# Minibinder variants against a Eubacteriales KOW domain protein

The target was a KOW domain-containing protein from Eubacteriales.

Target sequence: MPWYVLRTAVGKEDWALVLLQRVFDDINIVFPKRRLSWRKKGRVIDVVKPLFSGYLFVSASQRQVIRLNLWLRTQKVDIWFLKVGNFLTPISEQEMIIIRKLLSSDGIVEESQIVKAGQRVMVVSGPLVGLEGIIKECSRRNRRITIGVTVAGEERQVELEGNWVDVY

Starting binder sequence: MSTYERNLYIIMDLVEELYQANNMSLAQLFSLRARIQKAIRDYEAAVASGKLGKEEADRIRKLIAILKDNLGMVNNRIAELQ

Here is the predicted structure of the unmutated complex.
């Protein structure tokens, strides 16, 4: 089943998800998110943010996507498909495989556990296990891992939560 | 089935054919163009008849705009092959 990209105004992703799931019960829509910890004056606050702001992902047949797109164009809603030229083009399977590997069953990218092994950093648990090749940089101080993820042929950098586990 | 739903299915079939336009012969493209042009004429006549409610007429006008975009794509492909 191919995957397509829907766009929304930033901050309208959850609204769009609920609306489209209510109207269309035969399509699979995913709003990828990431969990981050924010530390301020001795407090740790969990926040959940979009993985890609203004992006939703749809798994559907070409006919289902054509139906959805025609519906969107006849409604006054600020939701649209990402196009290549004049056509709705699915994203590559390889791109979507990586995104789906990052997500929990709840559609959220959780923290990864990191161990320093000599001069190398190893992912020992969490969503980045086996995906070390997409890591661009790490900040142990900020507890962040920057990854590069390709969406519709364009690489996007995203910060994820990292937890460095010290070995005694 | 509502008139909007029926018209939506007709347009869905035309759009699916358009996704194959790069693989179409000139004869197939002329046939597709003629069918798109006919759909536009029929829907414009339906709106002009005054028999549609305001919301239904507005939705049909949006479907006409989509068909006109599609007609432009077909005409571009025809020009590429000539």
């Amino acid at each position: 089943m191919p995957w397509y990209v829907l766009r929304t105004a930033v901050g309208k992703e959850d609204w769009a998800l609920v609306l489209l799931q209510r109207v269309f019960d035969d399509i699979n829509i995913v709003f990828p998110k990431r969990r981050l910890s924010w530390r301020k004056k001795g407090r740790v606050i969990d926040v959940v943010k979009p993985l890609f702001s203004g992006y939703l992902f749809v798994s559907a047949s070409q006919r289902q996507v054509i139906r959805l797109n025609l519906w969107l164009r006849t409604q006054k809603v600020d939701i649209w498909f990402l196009k290549v030229g004049n056509f709705l083009t699915p994203i590559s399977e390889q791109e979507m495989i990586i995104i789906r590997k990052l997500l929990s069953s709840d559609g959220i990218v959780e923290e990864s556990q990191i161990v320093k092994a000599g001069q190398r950093v190893m992912v020992v648990s969490g969503p980045l296990v086996g995906l070390e090749g997409i890591i661009k940089e790490c900040s142990r101080r900020n507890r962040r891992i920057t990854i590069g993820v390709t969406v519709a042929g364009e690489e996007r950098q995203v910060e994820l939560e990292g937890n460095w586990v010290d070995v005694y | 089935m509502s008139t909007y739903e029926r018209n939506l299915y007709i347009i869905m079939d035309l759009v699916e054919e358009l996704y194959q336009a790069n693989n179409m012969s000139l004869a197939q493209l002329f046939s597709l163009r003629a069918r798109i042009q006919k759909a536009i004429r029929d829907y414009e006549a339906a709106v002009a008849s005054g028999k549609l409610g305001k919301e239904e007429a507005d939705r049909i006008r949006k479907l006409i705009a989509i068909l006109k975009d599609n007609l432009g794509m077909v005409n571009n492909r025809i020009a590429e092959l000539q």

Nothing here was measured in a lab, and every structure and outcome is a computed prediction.

## Helices 1 and 3 along the target surface

Round 1 made Y9D and Y19V in the starting binder, the initial reference. If tested, the pair should come out behind it. Binder Y9 had no consistent partner, but Y19 lay against target Q62, I66 and F87 and hydrogen-bonded to the backbone of target L88. Valine lacks both that reach and the hydroxyl, a plausible cost, although the variant could not be placed reliably on the target.

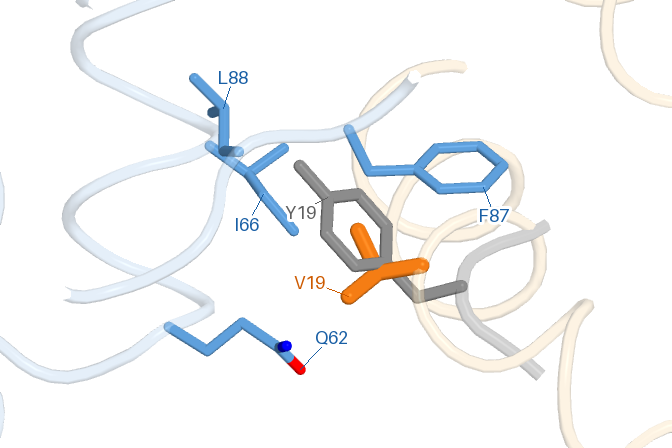
Y19V beside target Q62, I66, F87 and L88, with the old side chain in gray, the new one in orange and target residues in blue. These views use one predicted model apiece and draw its polar contacts as dashes; the discussion ignores those that don't recur across predictions.

Round 2 tried V15I and D69Q, which seemed to hurt predicted binding. Binder V15 had touched target I66, while D69 formed a salt bridge with target R73. Glutamine gives up that charge and isoleucine adds bulk, but the new binding geometry was too uncertain to show which mattered.

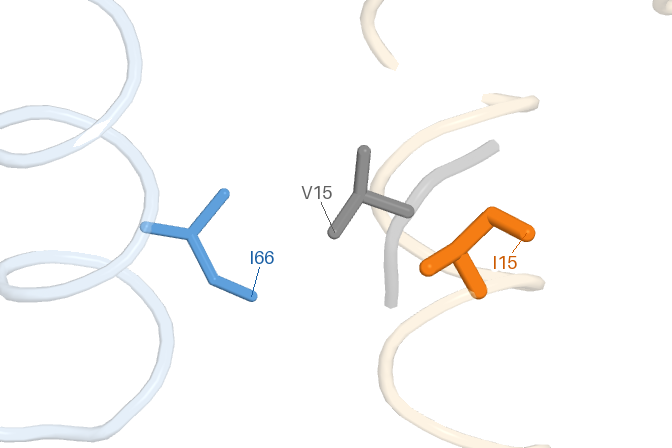
V15I near target I66, with the variant overlaid on the reference pose.

In round 3, Y4F with L63I was predicted to reduce affinity. Binder Y4 and L63 both rested on target T74, and Y4 also hydrogen-bonded to it. Phenylalanine cannot make that bond, and isoleucine branches closer to the backbone than leucine. Either could have disturbed the fit, though no dependable pose emerged.

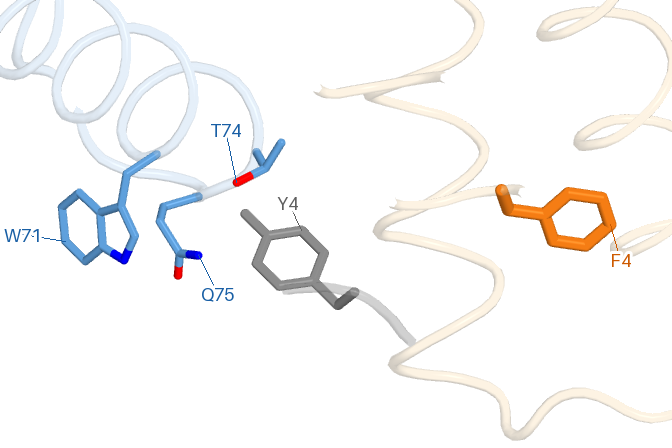
Y4F overlaid on the reference pose, beside target W71, T74 and Q75.

Round 4 combined Y4W and D69N, and this variant would be expected to trail the reference. Tryptophan replaced the phenol bonded to target T74 with a larger ring system, while asparagine removed the charge facing target R73. Losing those polar interactions was a reasonable explanation, but the new contacts remained unresolved.

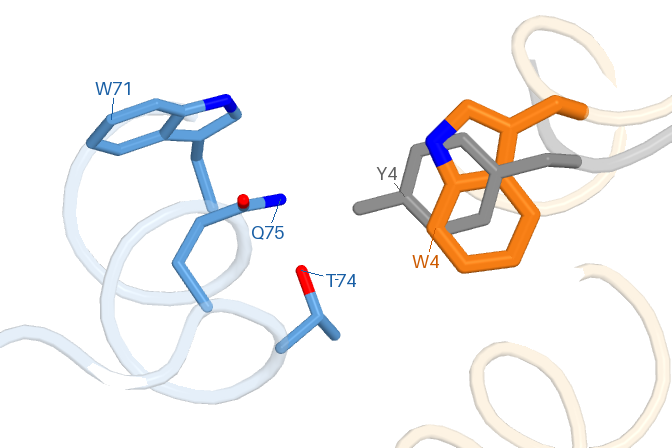
Y4W near target W71, T74 and Q75, superimposed on the reference pose.

Round 5 brought Y9V and L63P, which appeared to weaken modelled binding. Binder Y9 had no steady contact to lose, whereas L63 met target T74 from within helix 3. Proline lacks the backbone NH that a helix relies on, so distortion was a natural suspect. The complex was too uncertain to confirm it.

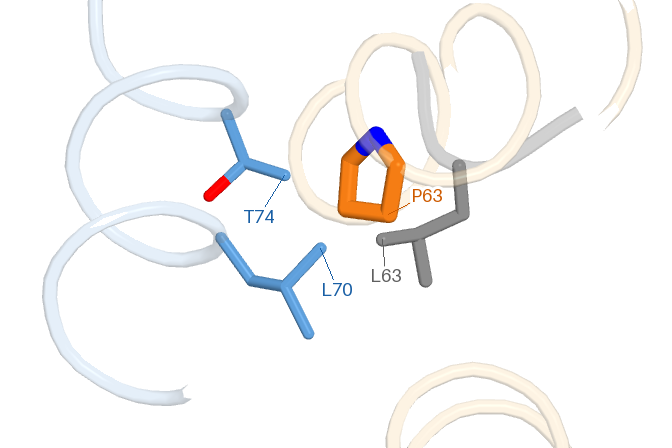
L63P laid onto the reference pose, with target L70 and T74.

In round 6, M12Q with M73Y was computed to be an affinity-reducing change. Binder M12 had nestled among target R63, I66, R67 and L70, and M73 against target N86 and F87. A polar amide may have suited the first patch poorly, or a rigid ring the second. No trustworthy placement was available to separate those ideas.

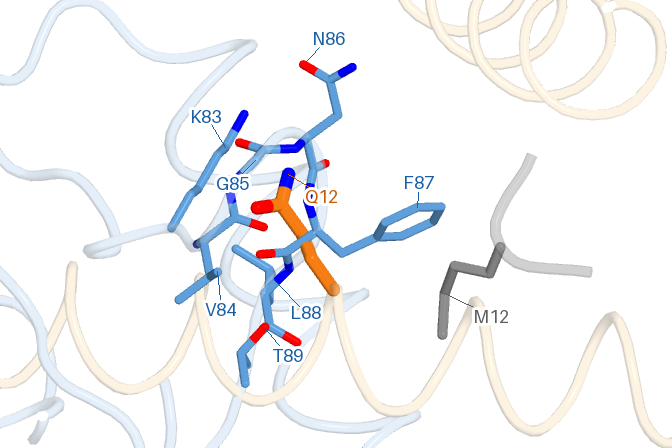
M12Q overlaid on the reference pose, with target residues K83 through T89 drawn.

Round 7 paired V15L with L18K, which should fall behind the reference in a test. Binder V15 and L18 had made hydrophobic contacts with target I66 and F87, respectively. The edits added bulk at one site and positive charge at the other, both possible liabilities, but where this variant sat was unclear.

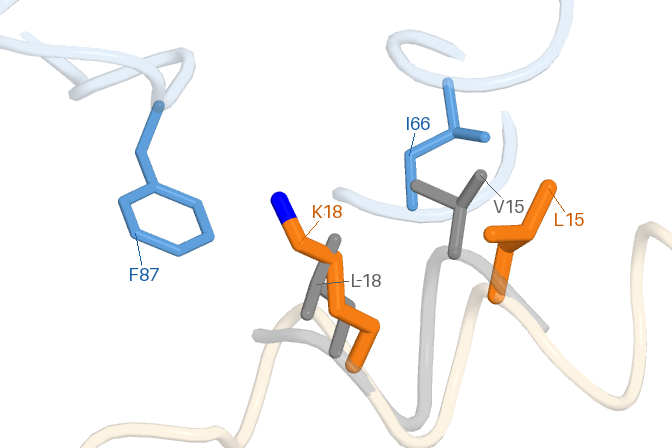
V15L and L18K superimposed on the reference pose, near target I66 and F87.

Round 8 tried V15M and E16R, which looked harmful to predicted binding. Binder V15 and E16 both touched target I66, and E16 also lay along target R63 and formed a salt bridge with it. Arginine could have turned that attraction into repulsion, although no reliable pose showed this and methionine may have contributed. The starting binder remained the reference.

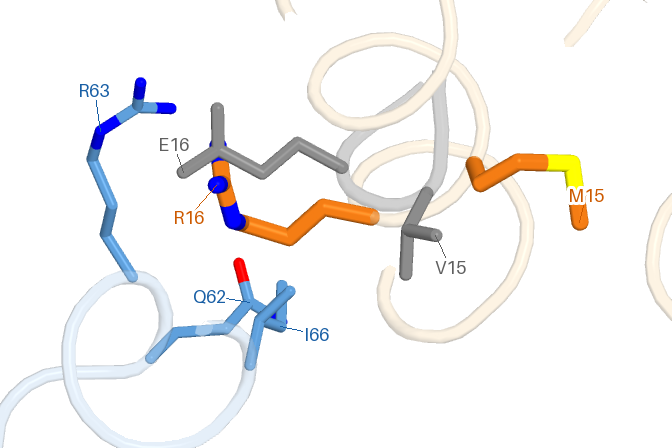
E16R and V15M laid onto the reference pose, beside target Q62, R63 and I66.

## Helix 1 opposite target R63 and R67

In round 9, Y9E with M12V was predicted to enhance affinity greatly. Where binder Y9 had lacked a steady partner, E9 formed salt bridges with target R63 and R67. The smaller V12 kept methionine's contacts with target R63, I66, R67 and L70. Added charge pairing with preserved packing was the likely explanation, though neither edit was tried alone. Both were carried forward as the new reference.

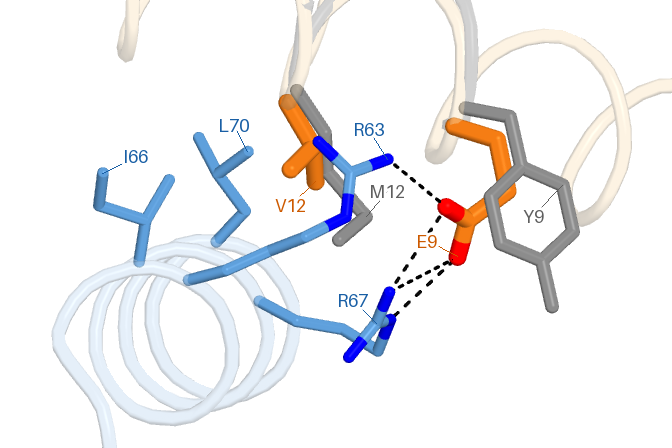
M12V and Y9E facing target R63, I66, R67 and L70.

Round 10 introduced L8Y and E16W, and a test should put this variant far behind the reference. Binder Y8 kept leucine's contact with target L70, added one with R67 and hydrogen-bonded to the target backbone at R67 and W71. W16 spread over target Q62, R63 and I66 but gave up the salt bridge to R63.

Elsewhere, binder Y19 gained packing against target L88, while Y4 lost its hydrogen bond to target T74 and V12 lost touch with target I66. The added contacts apparently could not repay these losses.

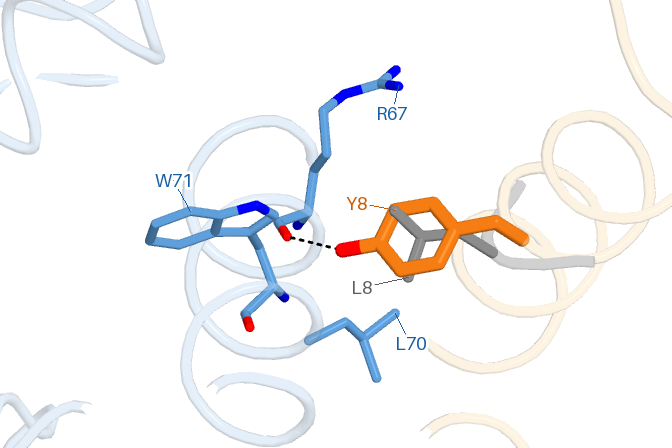
L8Y beside target R67, L70 and W71.

## Around target R73, T74 and F87

Round 11 made K62N and M73I in helix 3, which seemed to impair predicted binding. Binder N62 stayed against target T74 and added a hydrogen bond to the backbone of target R73. Binder I73 still met target N86 but no longer reached F87 as methionine had. That lost contact may have outweighed the new bond.

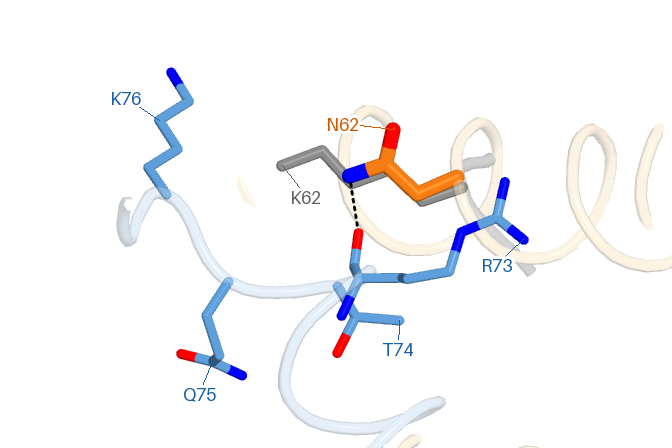
K62N with target R73, T74, Q75 and K76.

In round 12, L18N with K62Q was modelled as roughly affinity-neutral. Binder N18 still touched target F87, and the new glutamine still touched target T74. This suggested that neither leucine's hydrophobicity nor lysine's charge was essential at these sites. Neither edit was kept.

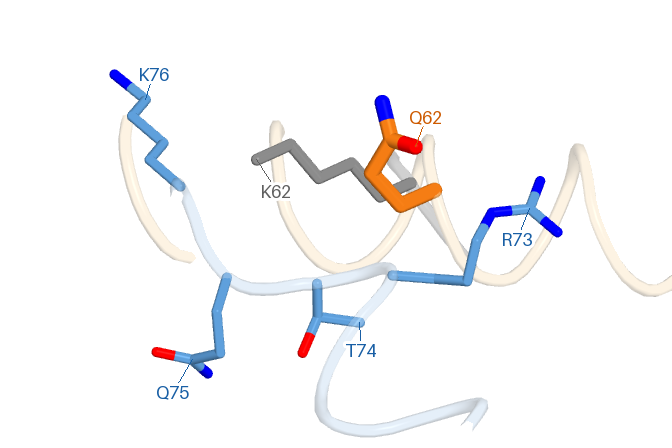
K62Q alongside target R73, T74, Q75 and K76.

Round 13 combined the binder edits E9Q and I66F, which would be expected to finish far behind the reference. Q9 only grazed target R63, and the salt bridges to target R63 and R67 were gone. Binder F66 met target L70 and R73, just as isoleucine had. Since glutamine is nearly glutamate's size, the missing charge was the clearest suspect, though a cost from the larger ring could not be excluded.

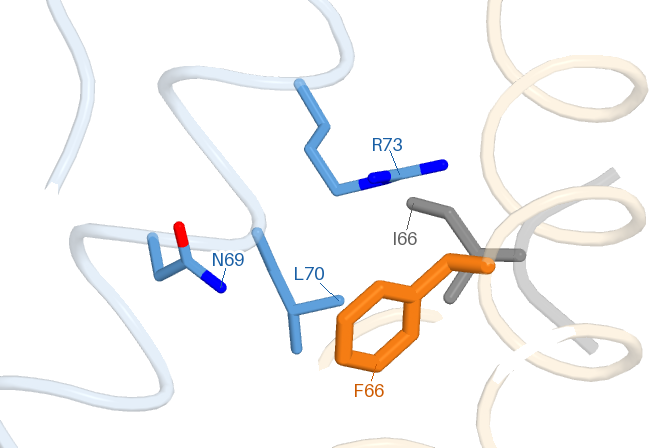
Binder edit I66F near target N69, L70 and R73.

Round 14 tried L63F and D69E, which seemed to help predicted binding. Binder F63 retained the contact with target T74, E69 retained the salt bridge to target R73, and L8 gained a contact with target R67. A broader ring or a longer acid may have fitted more comfortably, but the largely unchanged contacts did not settle why. Both edits joined the reference.

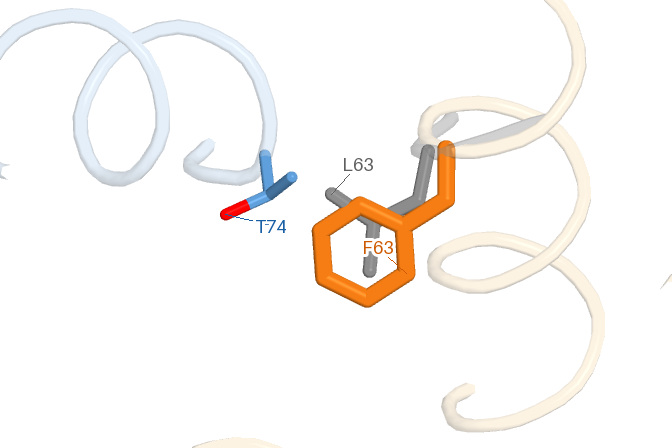
L63F against target T74.

In round 15, D13E with E69K was predicted to lower affinity. Binder D13 had formed a salt bridge with target R63, which E13 merely brushed despite keeping the charge. K69 lost the bridge to target R73 and sat near the similarly charged target K83. Poorer charge pairing on either helix could have explained the drop.

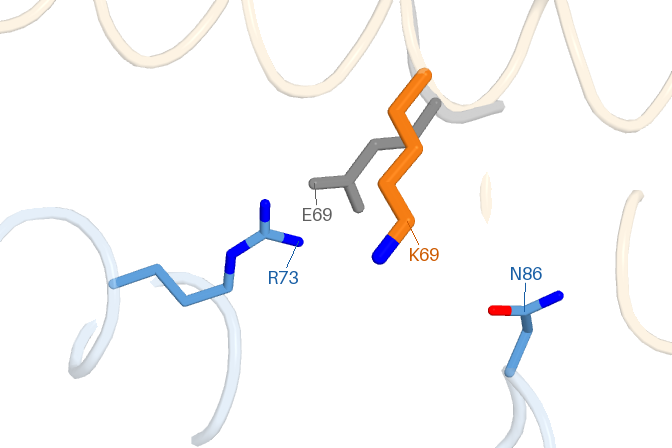
E69K with target R73 and N86.

## Helix 1 across target I66 and L70

Round 16 paired E16R with Y19L, and if tested they should land far behind the reference. Binder R16 still lay against target R63 and I66, but now put positive charge where glutamate had paired with R63. L19 kept contact with target Q62 and I66 while losing F87 and the hydrogen bond to the L88 backbone. Repulsion and a looser hold on the target loop were both plausible causes.

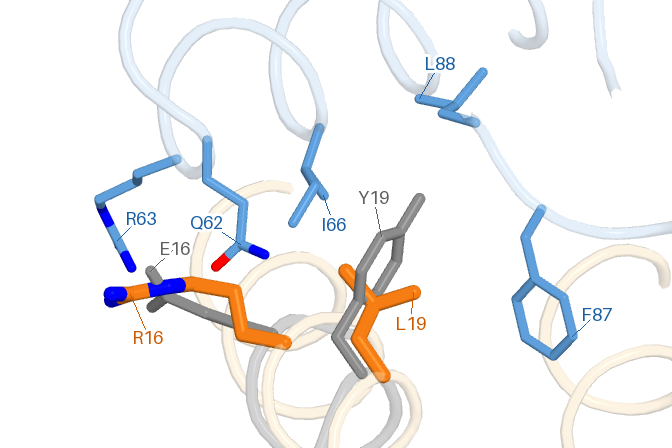
Y19L and E16R among target Q62, R63, I66, F87 and L88.

Round 17 made V15A and A21V, which appeared to leave predicted binding about the same. Binder V15 had rested on target I66, whereas A15 only skimmed target I66 and L70, and V12 also lost target I66. V21 lightly touched target F87, where alanine had no steady contact. Either the lost packing mattered little or V21 offset it. The reference stayed unchanged.

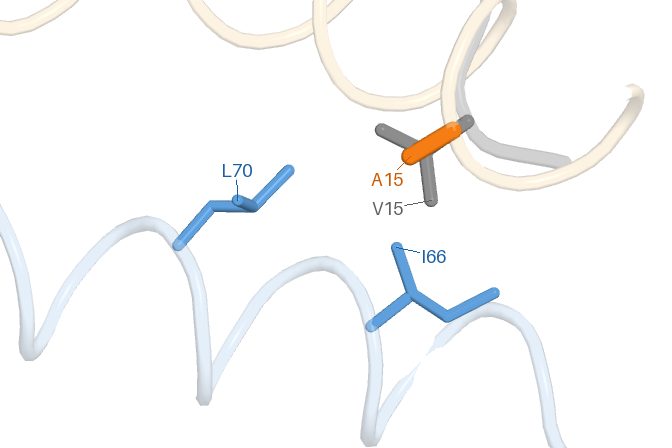
V15A near target I66 and L70.

In round 18, L8Y with D13P was computed to reduce affinity sharply. Binder Y8 kept target R67 and L70 as partners and added packing and a backbone hydrogen bond at target W71. P13 hardly reached target R63, aspartate's salt-bridge partner.

Binder Y19 and R59 gained packing against target L88 and T74, respectively, but Y4 lost its packing on T74 and E9 lost its bridges to target R63 and R67. Proline may have distorted helix 1, or tyrosine may have shifted how it sat.

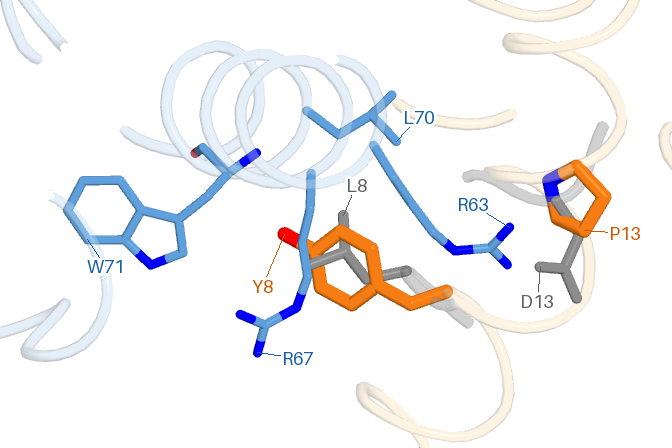
L8Y and D13P facing target R63, R67, L70 and W71.

## The whole interface

The best design overall came from round 14. It carried Y9E, M12V, L63F and D69E and was predicted to bind far better than the start.

Final binder sequence: MSTYERNLEIIVDLVEELYQANNMSLAQLFSLRARIQKAIRDYEAAVASGKLGKEEADRIRKFIAILKENLGMVNNRIAELQ

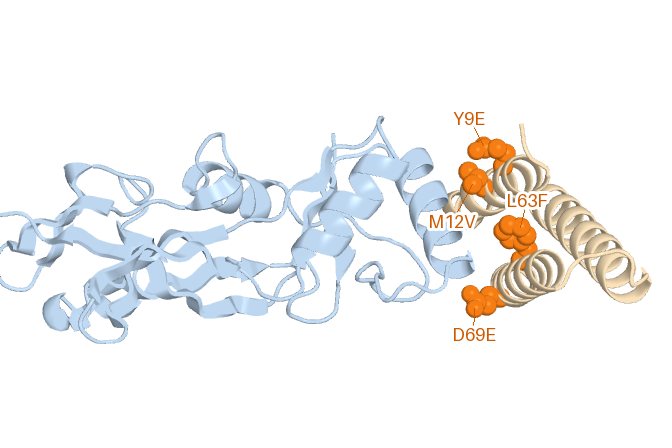
The final complex, with the target in pale blue, the binder in pale orange and side chains that differ from the start as orange spheres.

The predictions favored a binder that met this target's arginines with acids: E9 opposite target R63 and R67, D13 and E16 beside target R63, and E69 opposite target R73. Every variant that removed one of those negative charges fared worse, although edits always came in pairs, so individual roles remained inferences.

Between those charges, the favored design placed aliphatic side chains at binder L8, I11, V12, V15 and I66 over the patch around target I66 and L70. Binder Y4 and Y19 each supplied a ring and a hydrogen bond, to target T74 and the L88 backbone respectively. Binder F63 covered target T74, and the long, flexible M73 reached target N86 and F87. Binder positions 15, 18, 21 and 62 tolerated alanine, asparagine, valine and glutamine, respectively, in the pairs tried.

The predictions argued against positive charge at binder positions 16 and 69, proline within either contacting helix, and replacing Y4 or Y19. They also disfavored variants with aromatics at binder position 8 or 16, in which extra packing came alongside lost salt bridges.